The surface covered by this binder lay on dihydrofolate reductase from Phycisphaerae. It took in parts of two helices and the loop leaving the second, where acidic and amide side chains sat among leucines and isoleucines.

The target sequence was: MRISLIVAAAENHVIGRDGDLPWHLPADLRYFKNTTMGHPVIMGRRTWESFDGGLPGRRCIVLSRNPQLELEGAATAGSLEEAIQMAGEAEELFIAGGGEIYRIAMEQELADRILLTRIHATVEGDATFSPLDPQVWRCDSRDRRDADDRNEYACSFESWLRS

The binder was an antibody Fv, with a heavy chain (HC) and a light chain (LC), and it started as: VH: EVQLVESGGGLVQPGGSLRLSCAASGFTFSLYFIHWVRQAPGKGLEWVAKIGIRSGSTYYADSVKGRFTISADTSKNTAYLQMNSLRAEDTAVYYCSRAMFDLDGKGMDYWGQGTLVTVSS VL: DIQMTQSPSSLSASVGDRVTITCRASQDNDYKVAWYQQKPGKAPKLLIYSDDTLHSGVPSRFSGSRSGTDFTLTISSLQPEDFATYYCQQENDNGRYTFGQGTKVEIK

Predicted complex (target, then binder):
Amino acid sequence: MRISLIVAAAENHVIGRDGDLPWHLPADLRYFKNTTMGHPVIMGRRTWESFDGGLPGRRCIVLSRNPQLELEGAATAGSLEEAIQMAGEAEELFIAGGGEIYRIAMEQELADRILLTRIHATVEGDATFSPLDPQVWRCDSRDRRDADDRNEYACSFESWLRS
Amino acid sequence: EVQLVESGGGLVQPGGSLRLSCAASGFTFSLYFIHWVRQAPGKGLEWVAKIGIRSGSTYYADSVKGRFTISADTSKNTAYLQMNSLRAEDTAVYYCSRAMFDLDGKGMDYWGQGTLVTVSS
Amino acid sequence: DIQMTQSPSSLSASVGDRVTITCRASQDNDYKVAWYQQKPGKAPKLLIYSDDTLHSGVPSRFSGSRSGTDFTLTISSLQPEDFATYYCQQENDNGRYTFGQGTKVEIK
Repeated sequence: MRISLIVAAAENHVIGRDGDLPWHLPADLRYFKNTTMGHPVIMGRRTWESFDGGLPGRRCIVLSRNPQLELEGAATAGSLEEAIQMAGEAEELFIAGGGEIYRIAMEQELADRILLTRIHATVEGDATFSPLDPQVWRCDSRDRRDADDRNEYACSFESWLRS
Repeated sequence: EVQLVESGGGLVQPGGSLRLSCAASGFTFSLYFIHWVRQAPGKGLEWVAKIGIRSGSTYYADSVKGRFTISADTSKNTAYLQMNSLRAEDTAVYYCSRAMFDLDGKGMDYWGQGTLVTVSS
Repeated sequence: DIQMTQSPSSLSASVGDRVTITCRASQDNDYKVAWYQQKPGKAPKLLIYSDDTLHSGVPSRFSGSRSGTDFTLTISSLQPEDFATYYCQQENDNGRYTFGQGTKVEIK
């Protein structure tokens, strides 16, 4: 099973502010939804809630330390290890954050691939995703997209593979 | 039940080779780091090597780098320590251990019983 | 690499005594310390990780603390089963690990 992190980060490594995205980028949301379609996705509770309670066409597994939590449209797990076990024999598993979950996955060296949307801006925020070490990660592709009337910032869709 | 079982220890001459095995069960082996830690008779613990099972990343103590190789076979839930160019100072009980799945620093929460390696002419 | 200097190397104590064991890192760093107990002929057992967090099943008489480069394991009231050798351990910058030399706690 391939494990992929999927993350959008600003140039200053910010990924979130007060539990929300500090930008408006429908193109990145569409990229996320298309990329994860048909695959299991692990995320934190705050990230789950940002999707208005659902991501149709994929199995969502939400991490929570609350053993009594029940969510409509998602399974729950008490740890990242448990969530990965619940993904079973899938060909690909996505980890969609937030910041604590990304950090655990990176420290445990679980990811085979990182799909990084690099947002070409500096923004204020309280959650970050550490810069990728070029001794460990190689950029396999990068597709730049300019800002427009619906997308506040330019961004690049990057694919990083472990060297 | 989490278990780690070492095997492959024995008596070997200086300059010889041995391969130690660490058979793991009761947890999802591929998600963890596995360590080798040794203890010479009457001495303290010395960290030897670790491997990130999924990543294949390997790390070694300076005392063994270039002579020892840590590896794993996920299909067998087993880590290995290939020990080459053995010296008298490599004589020890060799433990394998599992690092915790924890963000804030890692303790080794499970250990095997150890396997004795004796390097003597 | 960071060196961990553990003190004392041994101590004698009675049941009920307060025991303090110190590890000092050779340089200031953000890495966390773990503490282990080992009895003769047995593998080490994890007591404390992340400087001060008790591992599951460890009695509350054990505690850990940190002050700068000094890390401390305290046993508030020594019990008969606590006579053992204790080790500290830290990860360093290169992902390598270092143990202290050990402290043997003996019955007085």

All structures and binding effects described here were predicted by computation, and none was observed in an experiment. Positions are numbered sequentially along each chain, without an antibody numbering scheme. Binder residues carry HC or LC, and residues without a prefix belong to the target.

At the outset, HC CDR-H1 lay over E81, I84, Q85 and Q108, CDR-H2 met the loop from E109 to D112, and CDR-H3 reached toward L80 and I104. A script chose the changes, and each round was compared with the working design, the best one found up to then.

## Round 1: HC 33

The first change was F to G at HC position 33, in CDR-H1, and the result was predicted to bind far worse. The phenylalanine had rested against Q108 and E109. With glycine, no reliable placement of the binder emerged. Glycine removes the side chain and loosens the backbone, so either lost packing or a less orderly loop could have been responsible. The starting sequence remained the working design.

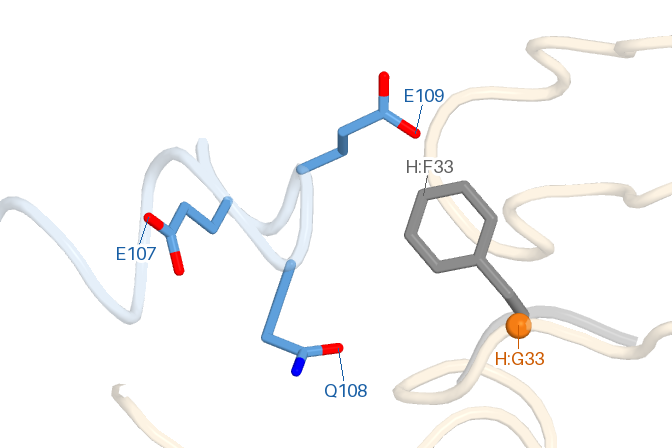
F to G at HC position 33 is shown near E107, Q108 and E109, with the old side chain gray, the new residue orange and target residues blue. In every panel, a dashed line is a polar contact in that particular model; the text counts only contacts that most of the models share.

## Round 2: HC 32 and 57

This round combined Y to L at HC position 32 with S to T at HC position 57. The pair was predicted to bind much worse and was dropped. In CDR-H1, HC Y32 had both packed against E81 and hydrogen bonded to it, whereas leucine, with no polar group, merely grazed Q108. In CDR-H2, threonine preserved the serine's hydrogen bond to E109. That made position 32 the likelier cause, although the changes were not separated.

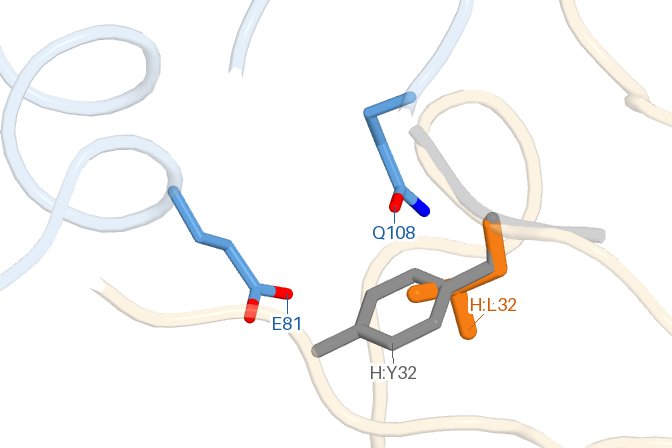
Y to L at HC position 32 is shown with E81 and Q108.

## Round 3: HC 54 and LC 33

Next came R to H at HC position 54, together with V to P at LC position 33. This design was predicted to bind better, and it became the working design.

The arginine, in CDR-H2, had formed a salt bridge with D112, packed against I3 and L110, and hydrogen bonded to the backbones of M1 and L110. The shorter histidine kept the L110 contacts, let go of M1 and I3, and met D112 through packing and a hydrogen bond. Elsewhere, HC S55 lost touch with R162, and HC L103 with I104. LC position 33, in CDR-L1, had no lasting target contact before or after.

A compact ring may have suited this loop, or proline may have stiffened CDR-L1. The contacts did not settle which change helped.

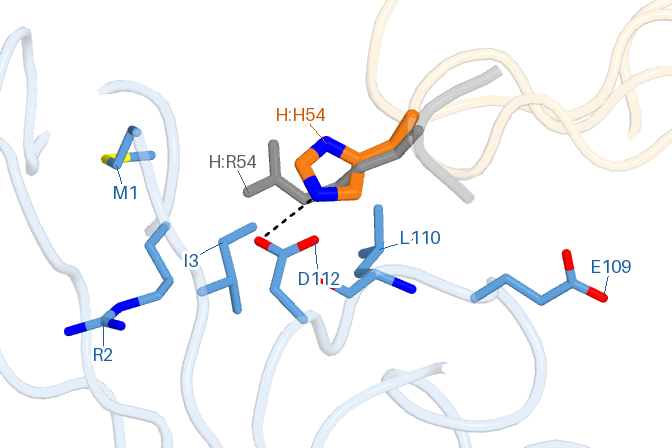
R to H at HC position 54 is shown with target residues including M1, I3, L110 and D112.

## Round 4: HC 32

With Y to W at HC position 32, the design was predicted to bind about as well as before. Tryptophan, like tyrosine, packed on E81 and hydrogen bonded to it, while HC L103 regained contact with I104. Both side chains offer an aromatic face and a hydrogen bond donor, which probably explained why they were interchangeable. The working design kept tyrosine.

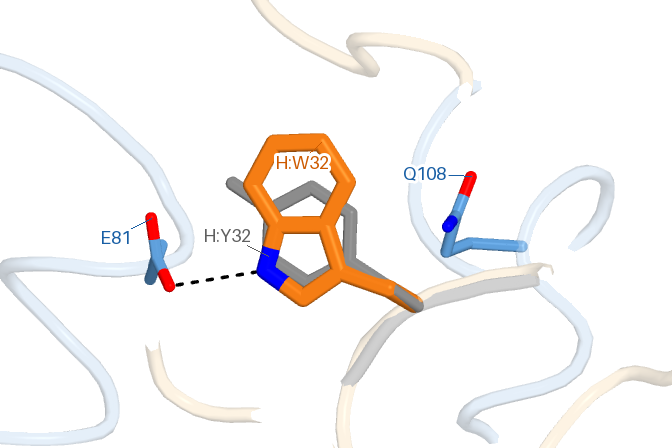
Y to W at HC position 32 is shown beside E81 and Q108.

## Round 5: HC 102

The change here was D to T at HC position 102, in CDR-H3. The variant was predicted to bind better and was carried forward. Both aspartate and threonine only brushed I104, so direct contacts did not explain the gain. Removing a negative charge near an acidic surface might have reduced repulsion, or the branched threonine might have favored a useful loop shape.

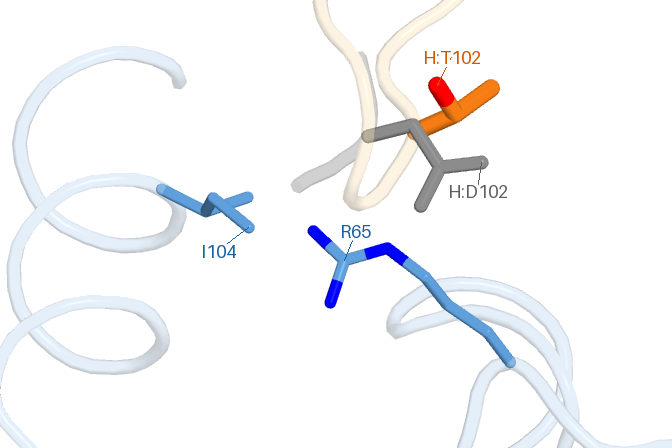
D to T at HC position 102 is shown with R65 and I104.

## Round 6: HC 32 and 52

Y to A at HC position 32 was paired with G to A at HC position 52. Predicted binding was far worse, and neither change was kept. HC A32 gave up the tyrosine's hold on E81 and had only glancing contact with Q108. HC A52, in CDR-H2, packed on E109, where glycine had made no stable contact.

The neighbors shifted too. HC F101 moved from L80 and E81 toward E107, HC M100 came against E81, and HC S55 traded packing on E109 for R162. The loss of tyrosine echoed round 2, but again a second change accompanied it.

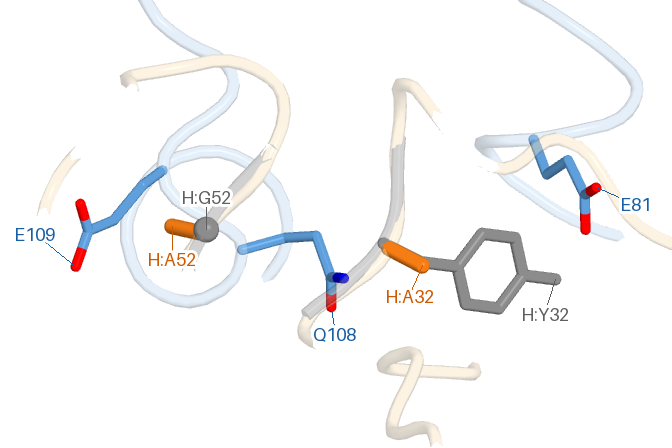
Y to A at HC position 32 and G to A at HC position 52 are shown with E81, Q108 and E109.

## Round 7: HC 31

Changing L to H at HC position 31 gave a design predicted to bind much worse, and it was discarded. This CDR-H1 leucine had nestled among E81, I84 and L110 while its backbone hydrogen bonded to Q108. With histidine, the modelled complex had no dependable arrangement. A flat, polar ring was probably a poor match for the hydrocarbon side chains of I84 and L110.

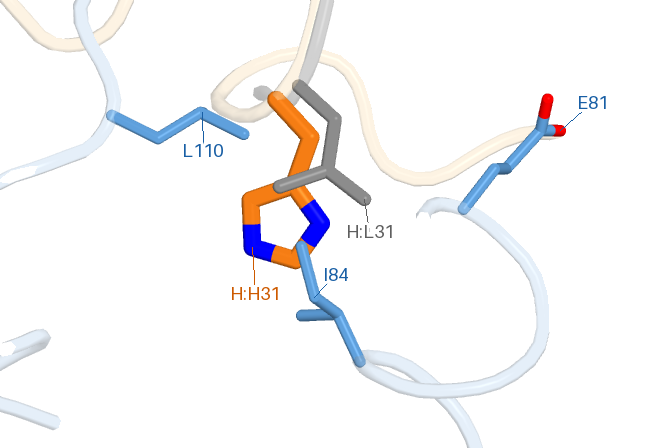
L to H at HC position 31 is shown among E81, I84 and L110.

## Round 8: HC 54

This round changed H to N at HC position 54. The asparagine variant was predicted to bind worse, so histidine stayed. Asparagine hydrogen bonded to the backbones of E109 and L110, but it lacked histidine's packing on L110 and D112 and its hydrogen bond to D112. Backbone bonds alone seemed insufficient here: both arginine and histidine had also supplied packing and engaged the aspartate.

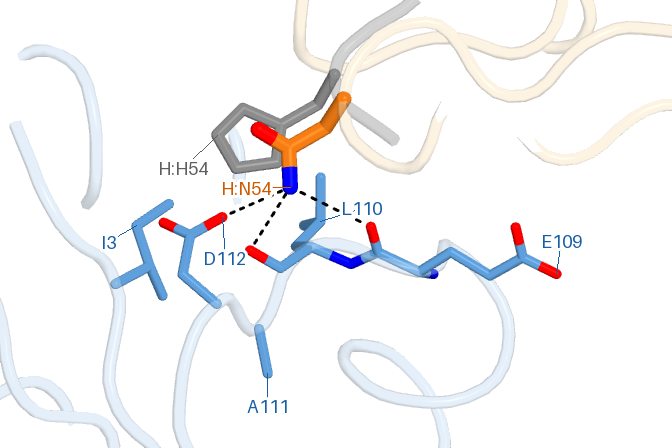
H to N at HC position 54 is shown with target residues including E109, L110 and D112.

## Round 9: HC 32 and LC 93

Y to A at HC position 32 returned, this time with D to N at LC position 93. The combination was predicted to bind far worse and was set aside. LC position 93, in CDR-L3, made no persistent target contact in either form. HC A32 again lost E81 and only skimmed Q108.

HC F101 again left L80 and E81 for E107, HC M100 packed on E81, and the backbone of HC A99 bonded to Q108. Similar losses with different accompanying changes pointed to the missing tyrosine as the common cause.

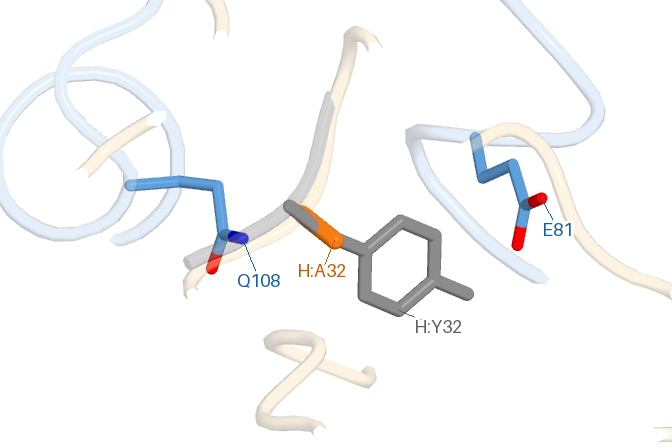
Y to A at HC position 32 is shown with E81 and Q108.

## Round 10: HC 59

After Y to L at HC position 59, in CDR-H2, the design was predicted to bind worse, and tyrosine was retained. The tyrosine had hydrogen bonded to E109, as had HC S55 and HC S57. Leucine, shorter and without a hydroxyl, made no sustained contact with the target. The nearby serines apparently could not make up for it.

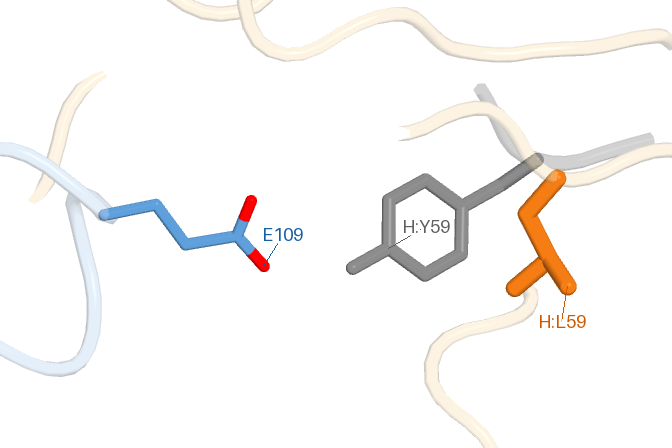
Y to L at HC position 59 is shown beside E109.

## Round 11: HC 33

The next change was F to S at HC position 33. Once more the variant was predicted to bind far worse, and the working design stood. In place of phenylalanine's packing on Q108 and E109, there was no trustworthy model of the complex. Serine lacks glycine's unusual flexibility, so the two results together suggested that the ring's bulk was what mattered. Even polar target residues offer carbon surfaces for a ring to cover.

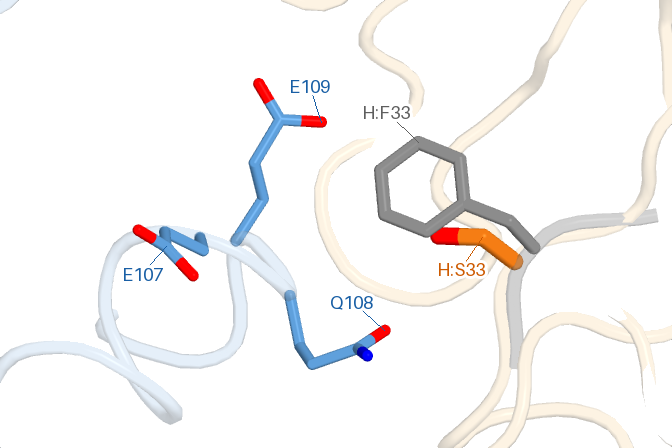
F to S at HC position 33 is shown near E107, Q108 and E109.

## Round 12: HC 52 and 99

G to A at HC position 52 came with A to M at HC position 99. Predicted binding was essentially unchanged, and the pair was not adopted. HC A52 again gained packing on E109, while HC M99, in CDR-H3, lost alanine's faint contact with Q108. HC L103 picked up I104, and HC S55 and HC F101 shifted as in round 6.

Unless methionine masked a cost, alanine at position 52 was tolerated, which further implicated position 32 in round 6. It also seemed that HC F101 could leave L80 and E81 without a net penalty.

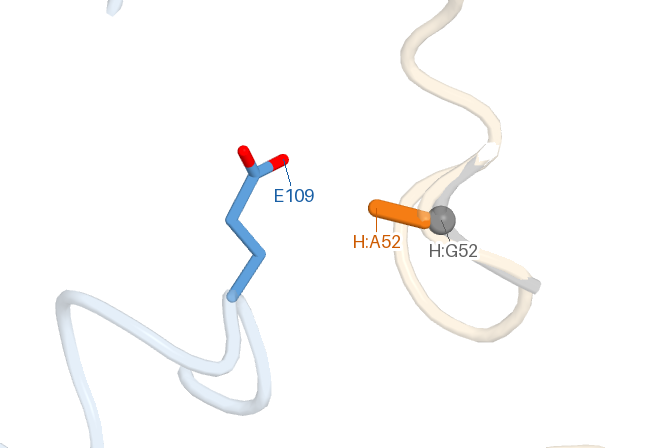
G to A at HC position 52 is shown beside E109.

## Round 13: HC 31

L to Y at HC position 31 produced a design predicted to bind much worse, so leucine remained. Tyrosine kept the packing on E81 and I84 and the backbone bond to Q108, but lost L110. HC T28 also lost a backbone hydrogen bond to E81, and HC H54 its packing on D112, while HC L103 gained L63. Taken with histidine in round 7, this suggested a spot shaped for a branched aliphatic side chain, where rings fitted badly.

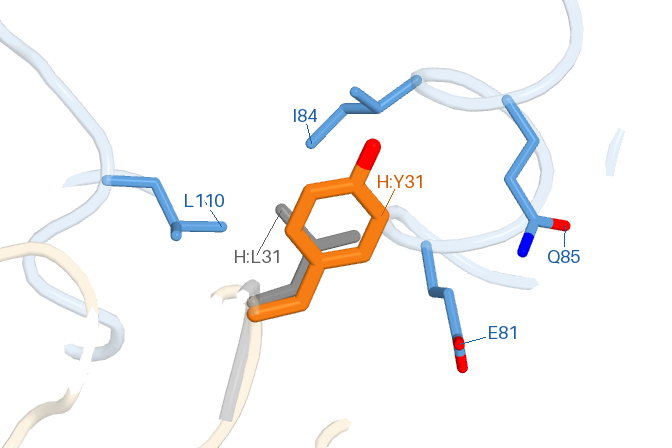
L to Y at HC position 31 is shown with E81, I84, Q85 and L110.

## Round 14: HC 101 and 104

Two CDR-H3 changes came together, F to L at HC position 101 and D to Q at HC position 104. They were predicted to make binding far worse and were not kept. Leucine preserved phenylalanine's packing on E81 and Q108 but missed L80. The aspartate had formed a salt bridge with R65, which neutral glutamine scarcely reached.

HC L103 also lost its packing and backbone bond to R65, and a backbone bond to Q108 passed from HC L31 to HC M100. Because round 12 had tolerated losing L80, the release of R65 was a plausible cause, though neither change was tested alone.

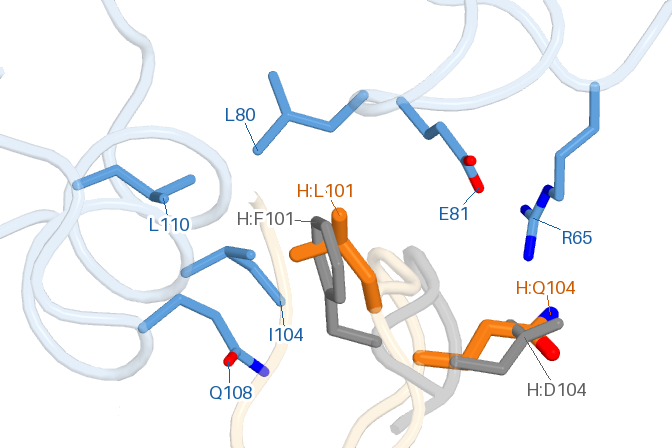
F to L at HC position 101 and D to Q at HC position 104 are shown with target residues including R65, L80, E81 and Q108.

## What the predictions favored

The best design overall came from round 5 and carried R to H at HC position 54, D to T at HC position 102 and V to P at LC position 33. It was predicted to bind far better than the start, with a confidently modelled interface.

Its sequence was: VH: EVQLVESGGGLVQPGGSLRLSCAASGFTFSLYFIHWVRQAPGKGLEWVAKIGIHSGSTYYADSVKGRFTISADTSKNTAYLQMNSLRAEDTAVYYCSRAMFTLDGKGMDYWGQGTLVTVSS VL: DIQMTQSPSSLSASVGDRVTITCRASQDNDYKPAWYQQKPGKAPKLLIYSDDTLHSGVPSRFSGSRSGTDFTLTISSLQPEDFATYYCQQENDNGRYTFGQGTKVEIK

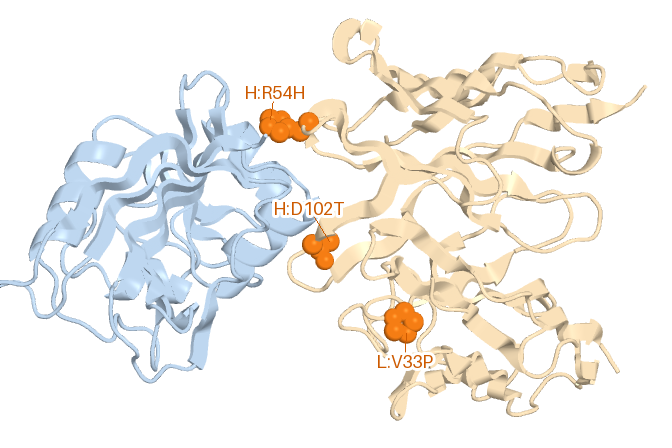
The whole final complex is shown with the target pale blue, the binder pale orange and the side chains that differ from the start as orange spheres.

For this target, the predictions favored an interface centered on CDR-H1: leucine at HC 31 against I84 and L110, an aromatic donor such as tyrosine or tryptophan at HC 32 for E81, and phenylalanine at HC 33 over Q108 and E109. In CDR-H2, they favored histidine at HC 54 for L110 and D112, and tyrosine at HC 59 among the hydroxyls facing E109. In CDR-H3, they preferred threonine to aspartate at HC 102 and, on joint evidence only, supported keeping HC F101 and the acidic HC D104 opposite R65.

The choices to avoid were histidine or tyrosine at HC 31, alanine or leucine at HC 32, very small residues at HC 33, asparagine at HC 54 and leucine at HC 59. Across this largely acidic surface, the predictions generally favored close packing combined with hydrogen bond donors that could reach the carboxylates.